# A nanobody against a halobacterial ester cyclase

The target is an ester cyclase from Halobacteria.

Target sequence: MVTIGDENKELVRRVNDGLNEQSREVFAALHADDVVVHDGSEEIRGIDAALEHESELWTAFPDIHHTLETVLADGDEVAYRFTATGTHEGPFHGVPPTGRAFEITGHGSVRIEDGELAEVWLDYDALGMLRQLGVVDSPSE

Starting nanobody sequence: QVQLQESGGGLVQAGGSLRLSCAASGNTSGLNVMGWYRQAPGKEREFVAAITRGGDTGYADSVKGRFTISRDNAKNTVYLQMNSLKPEDTAVYYCASIFGSYWGQGTQVTVSS

Predicted complex (target, then binder):
Amino acid sequence: MVTIGDENKELVRRVNDGLNEQSREVFAALHADDVVVHDGSEEIRGIDAALEHESELWTAFPDIHHTLETVLADGDEVAYRFTATGTHEGPFHGVPPTGRAFEITGHGSVRIEDGELAEVWLDYDALGMLRQLGVVDSPSE
Amino acid sequence: QVQLQESGGGLVQAGGSLRLSCAASGNTSGLNVMGWYRQAPGKEREFVAAITRGGDTGYADSVKGRFTISRDNAKNTVYLQMNSLKPEDTAVYYCASIFGSYWGQGTQVTVSS
């Protein structure tokens, strides 16, 4: 028997697949027009701004890939743990490409409304990413 | 609600030194990674140096060994010590939060030959 939780988890997996394919069309189809994305301390409102944000990541890390590790659903909410990888081949927050790779973990959750992602929360190891990319070094090195 | 204010720019001869300061005010609790950028006339803004709240640093290749970034967390101030200055270091220098949207207004550094 397929539950609402099973359907909501599958939606998140489809969103993740679309992100890994860098598909603007899939992204737009699976997010509400008025989606709100909380990327750490940043708030991004609306589908156009959310797509622009993703496009900047795809430019900085053309091989960016997200693997969903744990996916849990309760009602209209889904929470997930992920591993993200990429190679720094474009500008990232004004830092020119370093050519170095990163591998970090993070967590997210989404609120689903009418079969679309209405609100997204993302928190990930941004400092670890900067260290791996060589933007900053450990004092002990 | 964060304001960043640079100071310490000026005119200096090649081989000289300057120290830039960036004072942060307002709600500074989210300023974990701070940096310096510069923009020369007719060029795109480029990364110069970054520092974490914990003291980890990184530098652009063009300034390694000549520039040192530091910070005083108690004063909410970030510094850029610039030694062995060259004419190609001439630019407007900007303080910024690396992941946030906060930028200073910039301070002019001019290195004469």
């Amino acid at each position: 028997m397929v539950t609402i939780g099973d359907e909501n988890k599958e939606l998140v997996r489809r969103v993740n697949d679309g992100l890994n394919e860098q598909s603007r069309e899939v992204f737009a189809a699976l997010h509400a027009d008025d989606v709100v994305v909380h990327d750490g301390s940043e708030e991004i409102r609306g589908i156009d701004a959310a797509l622009e944000h993703e496009s900047e990541l795809w430019t900085a890390f053309p091989d960016i890939h997200h693997t969903l590790e744990t996916v849990l659903a309760d009602g209209d909410e889904v929470a997930y743990r992920f591993t993200a990888t990429g190679t720094h081949e474009g500008p990232f927050h004004g830092v020119p490409p370093t050519g170095r790779a990163f591998e970090i973990t993070g967590h997210g959750s989404v609120r689903i409304e009418d079969g679309e992602l209405a609100e997204v929360w993302l928190d990930y190891d941004a400092l670890g990413m900067l260290r791996q990319l060589g933007v900053v070094d450990s004092p002990s090195e | 609600q964060v304001q960043l204010q640079e100071s310490g720019g000026g005119l200096v001869q090649a081989g000289g030194s300057l120290r830039l300061s960036c004072a942060a005010s307002g709600n500074t609790s989210g300023l974990n990674v701070m940096g310096w950028y510069r923009q020369a006339p007719g060029k795109e803004r480029e990364f110069v140096a970054a520092i974490t709240r914990g003291g980890d640093t990184g530098y652009a290749d063009s300034v390694k060994g000549r520039f040192t970034i530091s910070r005083d967390n108690a004063k909410n101030t970030v510094y850029l010590q610039m030694n062995s200055l060259k004419p190609e270091d001439t630019a407007v220098y900007y303080c910024a939060s690396i992941f946030g949207s906060y930028w200073g207004q910039g301070t002019q550094v001019t290195v004469s030959s």

All structures and binding effects described here are computed, not measured.

## CDR2 and CDR3 at the target's loops

The first step is D56H+Y59I+I98H, with residues numbered sequentially along each chain. Binder D56 forms a salt bridge with target R131 and lies against V136, D137 and P139. Y59 grazes target V135, and the I98 backbone hydrogen-bonds to target H93. The variant is a far poorer predicted binder than the starting design, which remains the incumbent. It has no reliable pose, so the loss of the charge facing R131 is only a possible cause.

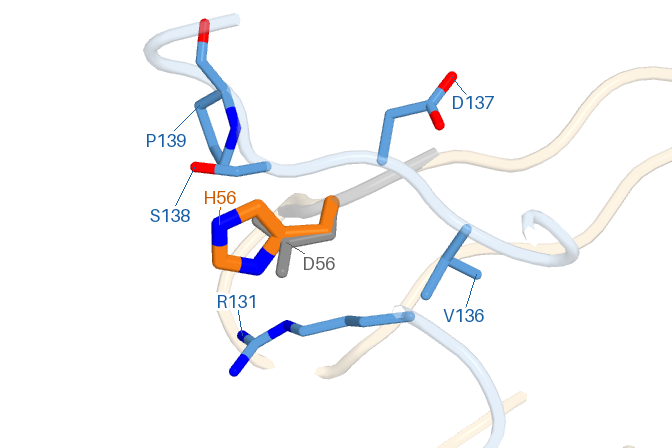
D56H overlaid on the earlier pose near target R131 and V136 to P139, with the old side chain gray, the new one orange and target residues blue. In every panel, a dashed line is a polar contact in that particular model; the description keeps to bonds found in a majority of the models.

D56N+I98Q+F99G changes two of the same positions along with F99, whose ring rests against target F92, H93, A126 and L130. Predicted affinity is much lower, and the binding geometry is uncertain. Asparagine keeps the size of aspartate without its charge, and glycine removes the ring entirely; either loss could matter.

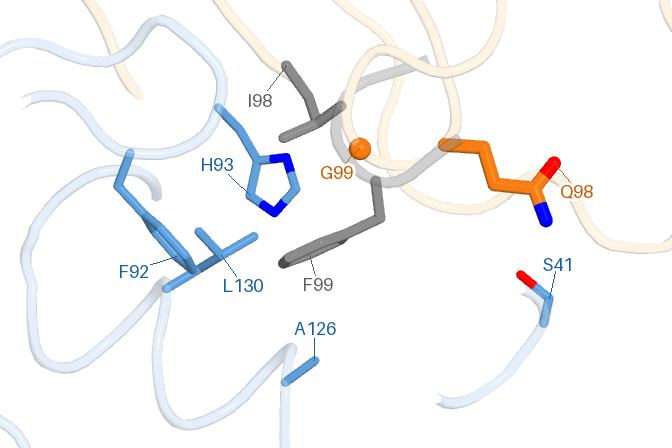
F99G and I98Q placed on the earlier pose, near target F92, H93, A126 and L130.

D56Y+G58V+F99M replaces the same aspartate and phenylalanine, plus a glycine in light contact with target V135 and V136. It comes out far behind in the prediction, with no dependable placement. Methionine is hydrophobic but may not substitute for a flat ring, although the CDR2 replacements could equally be responsible.

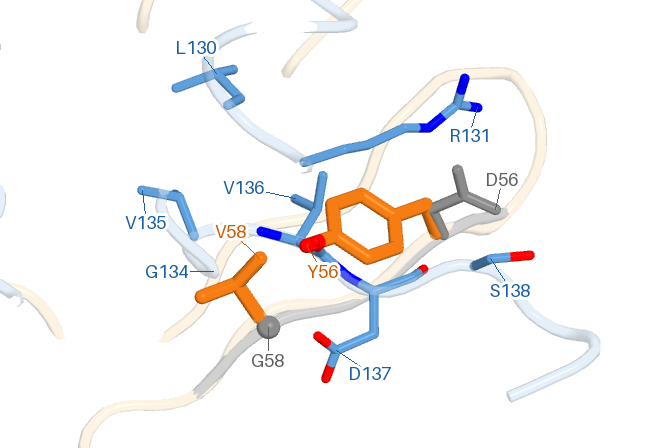
D56Y and G58V superimposed on the earlier pose, beside target R131, V135 and V136.

G58V+I98F+F99L leaves D56 alone, altering the glycine beside target V135 and the CDR3 pair at target H93. The variant is predicted to bind far more weakly and cannot be positioned reliably. Keeping the aspartate is evidently not enough, and side-chain shape at the other sites probably counts too.

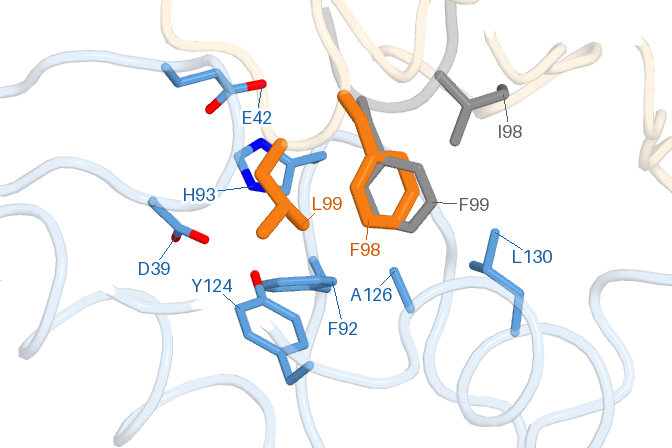
F99L and I98F with target E42, F92, H93, Y124 and L130.

In T57I+G58D+S101G, the outgoing threonine shares a backbone hydrogen bond with target D137, G58 skims target V135 and V136, and S101 just reaches target E42. The combination is predicted to destabilize the complex severely, leaving its geometry unresolved. One plausible cost is forcing a charged side chain next to the two valines.

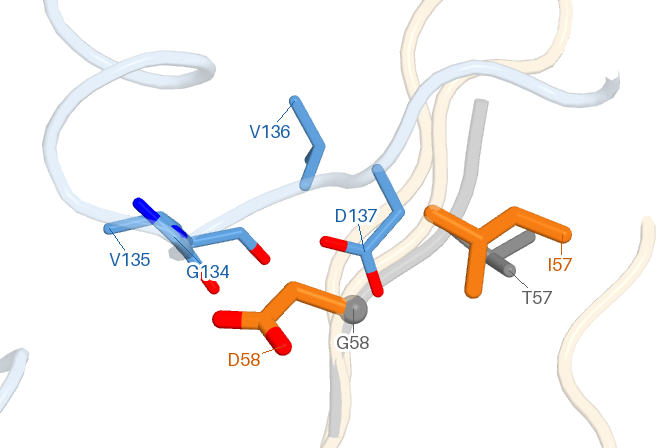
G58D and T57I laid onto the earlier pose, alongside target G134 to D137.

## The hydrophobic surface from target L127 to V136

The next step is V33I+G54L+T57Q. Binder V33 rests on target L130, G54 has no lasting contact, and T57 makes the backbone bond to target D137. Predicted affinity is higher, and this design becomes the incumbent. I33 and Q57 preserve the old contacts, L54 now lies against target L127, and binder D56 gains a hydrogen bond to the target S138 backbone. Leucine meeting leucine probably buries more nonpolar surface, though no single replacement can be credited.

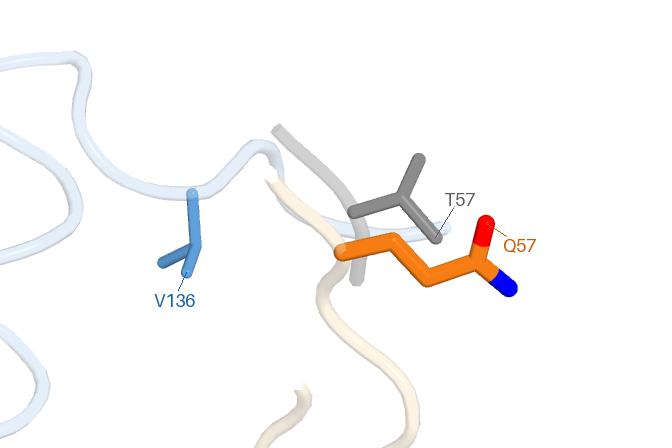
T57Q next to target V136.

I98V trims a carbon from a residue that only brushes target H93 in the incumbent. The result is a poorer predicted binder and is dropped. V98 has no persistent contact, and new hydrogen bonds between binder S101 and target E42 do not compensate. Because the replacement stands alone, it suggests that the extra reach of isoleucine is useful.

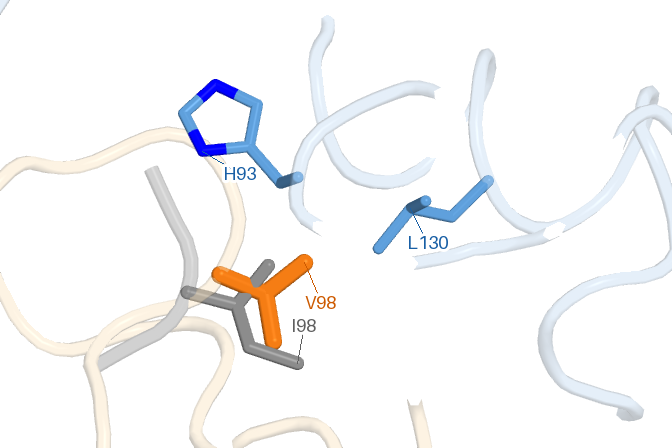
I98V with target H93 and L130.

S29F+A50I+S101K enlarges three small residues: neither serine touches the target consistently, and A50 only grazes target V136. The variant comes out ahead in the prediction, and all three replacements carry forward. I50 fits against target V135 and V136, K101 lies along target E42, and F29 lightly meets target S41. Better hydrophobic filling and a positive charge near a glutamate are both reasonable explanations.

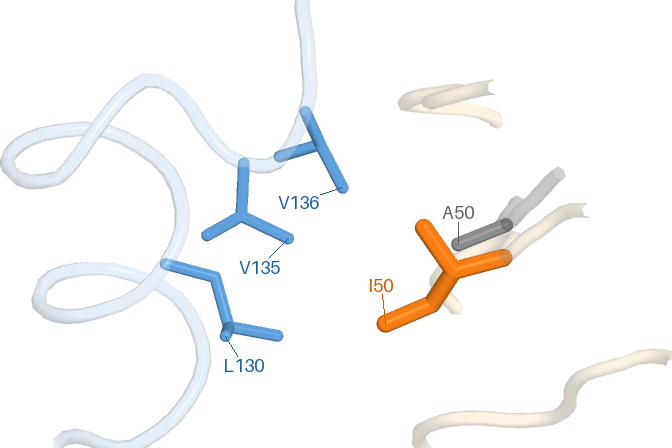
A50I beside target L130, V135 and V136.

I50N+G58N+G100L alters both residues facing target V135 and V136, plus a glycine at the edge of target E42. Binding is predicted to be much weaker, and no trustworthy pose emerges. Valine side chains offer an amide no hydrogen-bonding partner, so the asparagines may be poorly suited to this patch.

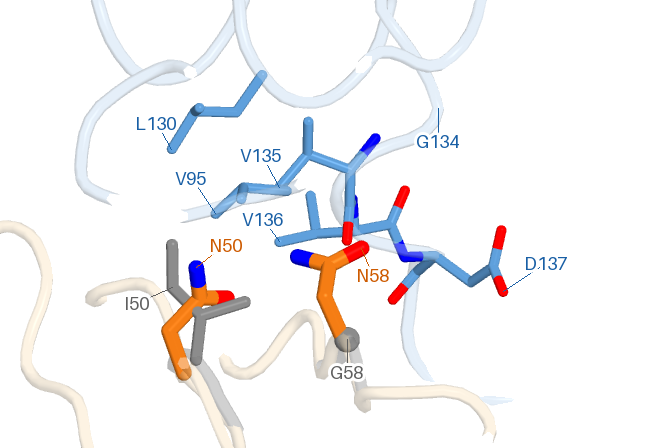
I50N and G58N overlaid on the earlier pose, near target V95, L130, V135 and V136.

D56Y+G58T+I98P replaces the aspartate that pairs with target R131 and bonds to S138, the glycine by the target valines, and the isoleucine now resting on target H93. The design falls far behind the incumbent in the prediction, with its placement in doubt. Lost charge, crowding at position 58 and a proline constraint on CDR3 are all candidate causes.

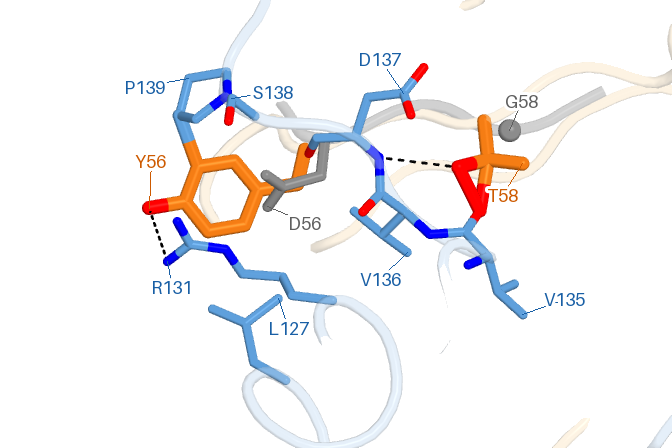
D56Y and G58T with target L127, R131 and V135 to P139.

I50A+L54G+Q57T restores three starting residues. In the incumbent, I50 contacts target V135 and V136, L54 contacts target L127, and Q57 bonds to the target D137 backbone. Predicted affinity drops sharply. T57 keeps the backbone bond, but A50 scarcely reaches the valines and G54 leaves L127. Binder D56 and I98 also lose packing, while Y37 gains some on target G94. The pattern suggests that hydrophobic bulk at 50, 54 or both helps seat the wider interface.

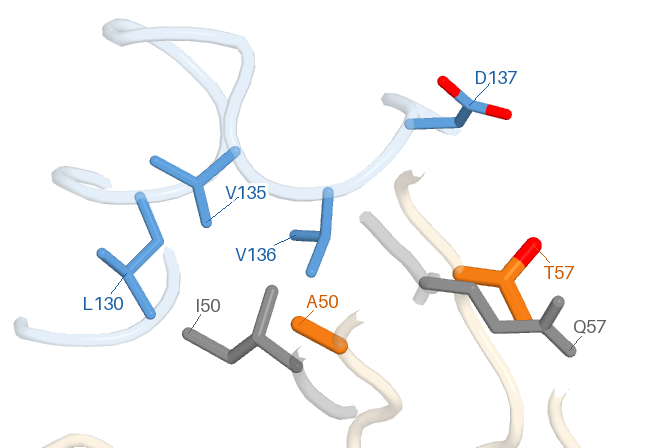
Q57T and I50A near target L130, V135, V136 and D137.

R53I replaces a binder arginine that has no regular partner on the target. The variant is predicted to bind more tightly and takes over as the incumbent. I53 makes only glancing contact with target L127, which hardly explains the gain. Removing a flexible, charged side chain from the edge of a nonpolar patch may contribute.

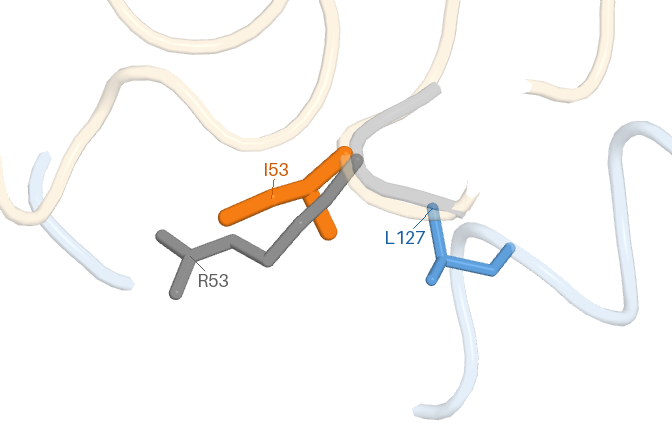
R53I beside target L127.

## Around target R131 and E42

T52R+G55D+D56G rearranges the charges in CDR2. T52 sits against target L127 and V136, G55 skims target P139, and D56 holds the salt bridge to target R131. This is a much poorer predicted binder, with no well-defined pose. An aspartate at 55 may be unable to stand in for one at 56, and arginine may be too large for the threonine's site.

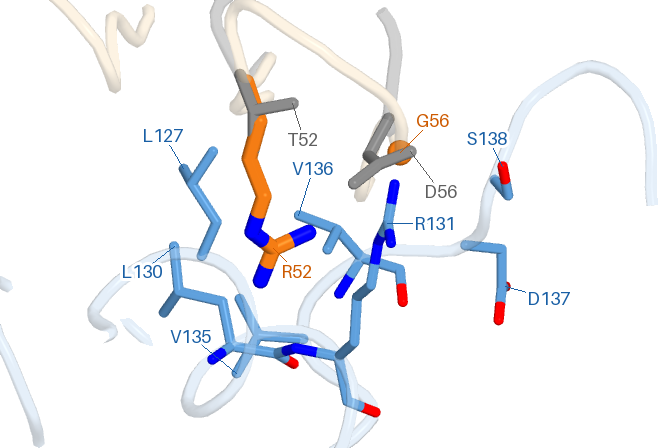
D56G and T52R set onto the earlier pose, near target L127, R131 and V136.

I50L+G55Y+G58S changes the isoleucine on target V135 and V136, the glycine near target P139, and the glycine bordering those valines. The computed complex is strongly destabilized. L50 retains only V136 and Y55 finds no stable partner, while S58 contacts V135 and hydrogen-bonds to its backbone. Binder T52 loses its packing on target V136, and D56 its packing on target D137 and S138. The new bond may come at the price of shifting the loop.

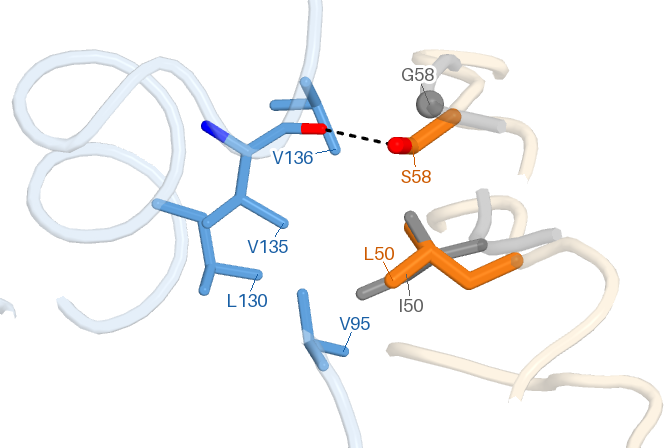
I50L and G58S with target V95, L130, V135 and V136.

In T52N+G58L+K101S, the old threonine touches target L127 and V136, and the glycine borders the target valines. K101, in the present incumbent, forms salt bridges with target E42 and E56 and a hydrogen bond with target H53. Predicted affinity is far lower, and the pose is unreliable. Serine cannot reproduce those charge pairs, and leucine may not fit at 58.

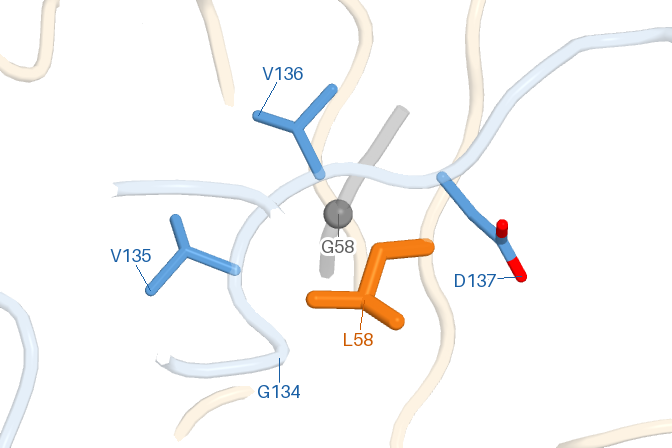
G58L alongside target G134 to D137.

L54A+D56L+F99N replaces the leucine on target L127, the aspartate at target R131 and S138, and the ring on target F92, H93 and A126. It trails far behind in the prediction. A54 loses its contact, L56 lies against target L127, R131, V136 and P139 without a salt bridge, and N99 bonds to target E42 instead. Binder I33, I50 and T52 lose packing, although F29 and F47 gain some. The likely problem is mismatched chemistry: a nonpolar group facing arginine, and a polar one replacing an aromatic ring.

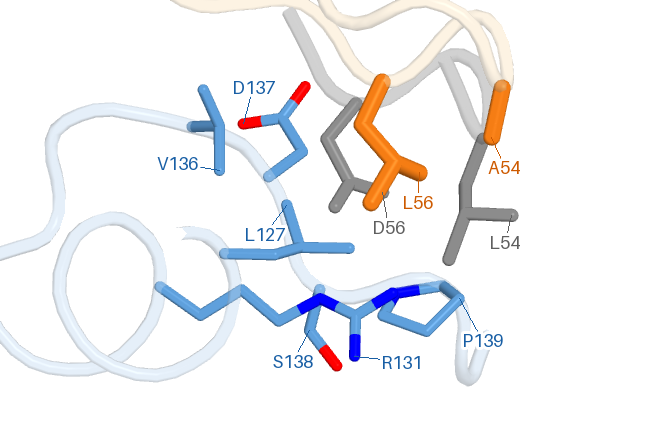
D56L and L54A near target L127, R131 and V136 to P139.

L54F+D56I+G100F again changes the partners of target L127 and R131, together with the glycine near target E42. The variant is predicted to bind much more weakly. F54 makes no sustained contact, I56 meets target L127 and V136, and F100 lies on target S41 and E42. Binder F99 gains contact with target L130, but I33 and T52 lose packing. Added hydrophobic bulk apparently does not make up for the lost salt bridge and disturbed fit.

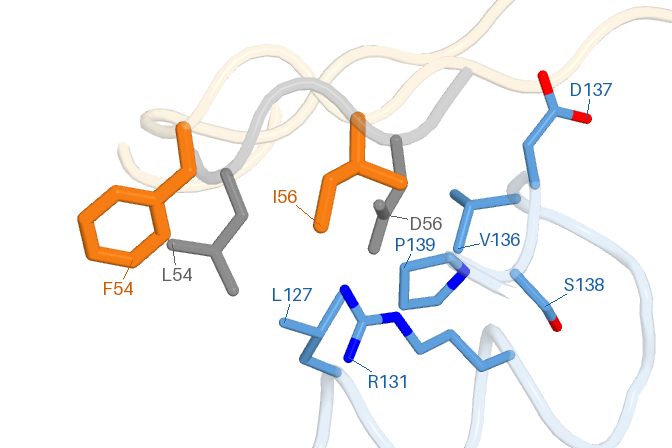
D56I and L54F with target L127, R131 and V136 to P139.

N32S+G55P+I98D involves N32 and G55, in faint contact with target L127 and P139 respectively, and I98, which rests on target H93. Predicted affinity is lower, so the incumbent stays. S32 and P55 keep the faint contacts, while D98 leaves H93 and hydrogen-bonds to target S41. Binder K101 also bonds to the S41 backbone and F99 reaches target L130, but I50 loses both target valines and T52 loses target V136. The added polar bonds seem to be worth less than the packing given up.

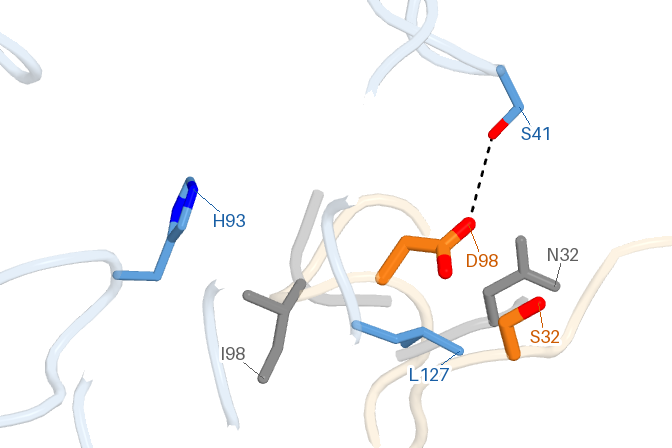
I98D and N32S near target S41, H93 and L127.

## The whole interface

The best design carries S29F+V33I+A50I+R53I+G54L+T57Q+S101K. It is a far better predicted binder than the start, and its interface is modelled with confidence.

Final sequence: QVQLQESGGGLVQAGGSLRLSCAASGNTFGLNIMGWYRQAPGKEREFVAIITILGDQGYADSVKGRFTISRDNAKNTVYLQMNSLKPEDTAVYYCASIFGKYWGQGTQVTVSS

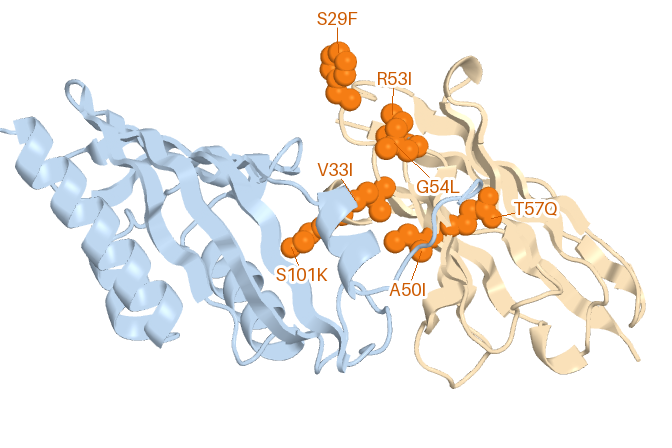
The final complex, with the target pale blue, the binder pale orange and side chains that differ from the start as orange spheres.

The predictions favor aliphatic side chains over the target's hydrophobic surface: binder I33 on target L127 and L130, I50 on V135 and V136, and L54 on L127, with the compact T52 touching both L127 and V136. At binder position 53, isoleucine is preferred to arginine, the only gain traced to a single replacement. The target's F92 to V95 loop is met by binder I98 and F99 and by the framework aromatics Y37 and F47, with Y37 hydrogen-bonding to the target H93 backbone. Those two framework positions remain unvaried.

Around this packing, the predictions favor complementary charges: an aspartate at binder 56 facing target R131, and a lysine at 101 facing target E42 and E56. Position 57 bonds through its backbone, which both threonine and glutamine allow.

The replacements to avoid are those that remove binder D56 or F99, add a side chain at G58, or substitute I98. Every such variant has lower predicted affinity, although only I98V is tested alone, so the other warnings rest on combinations. Extra hydrogen bonds are also a poor trade in these models when they come with lost packing on target H93, V135 or V136.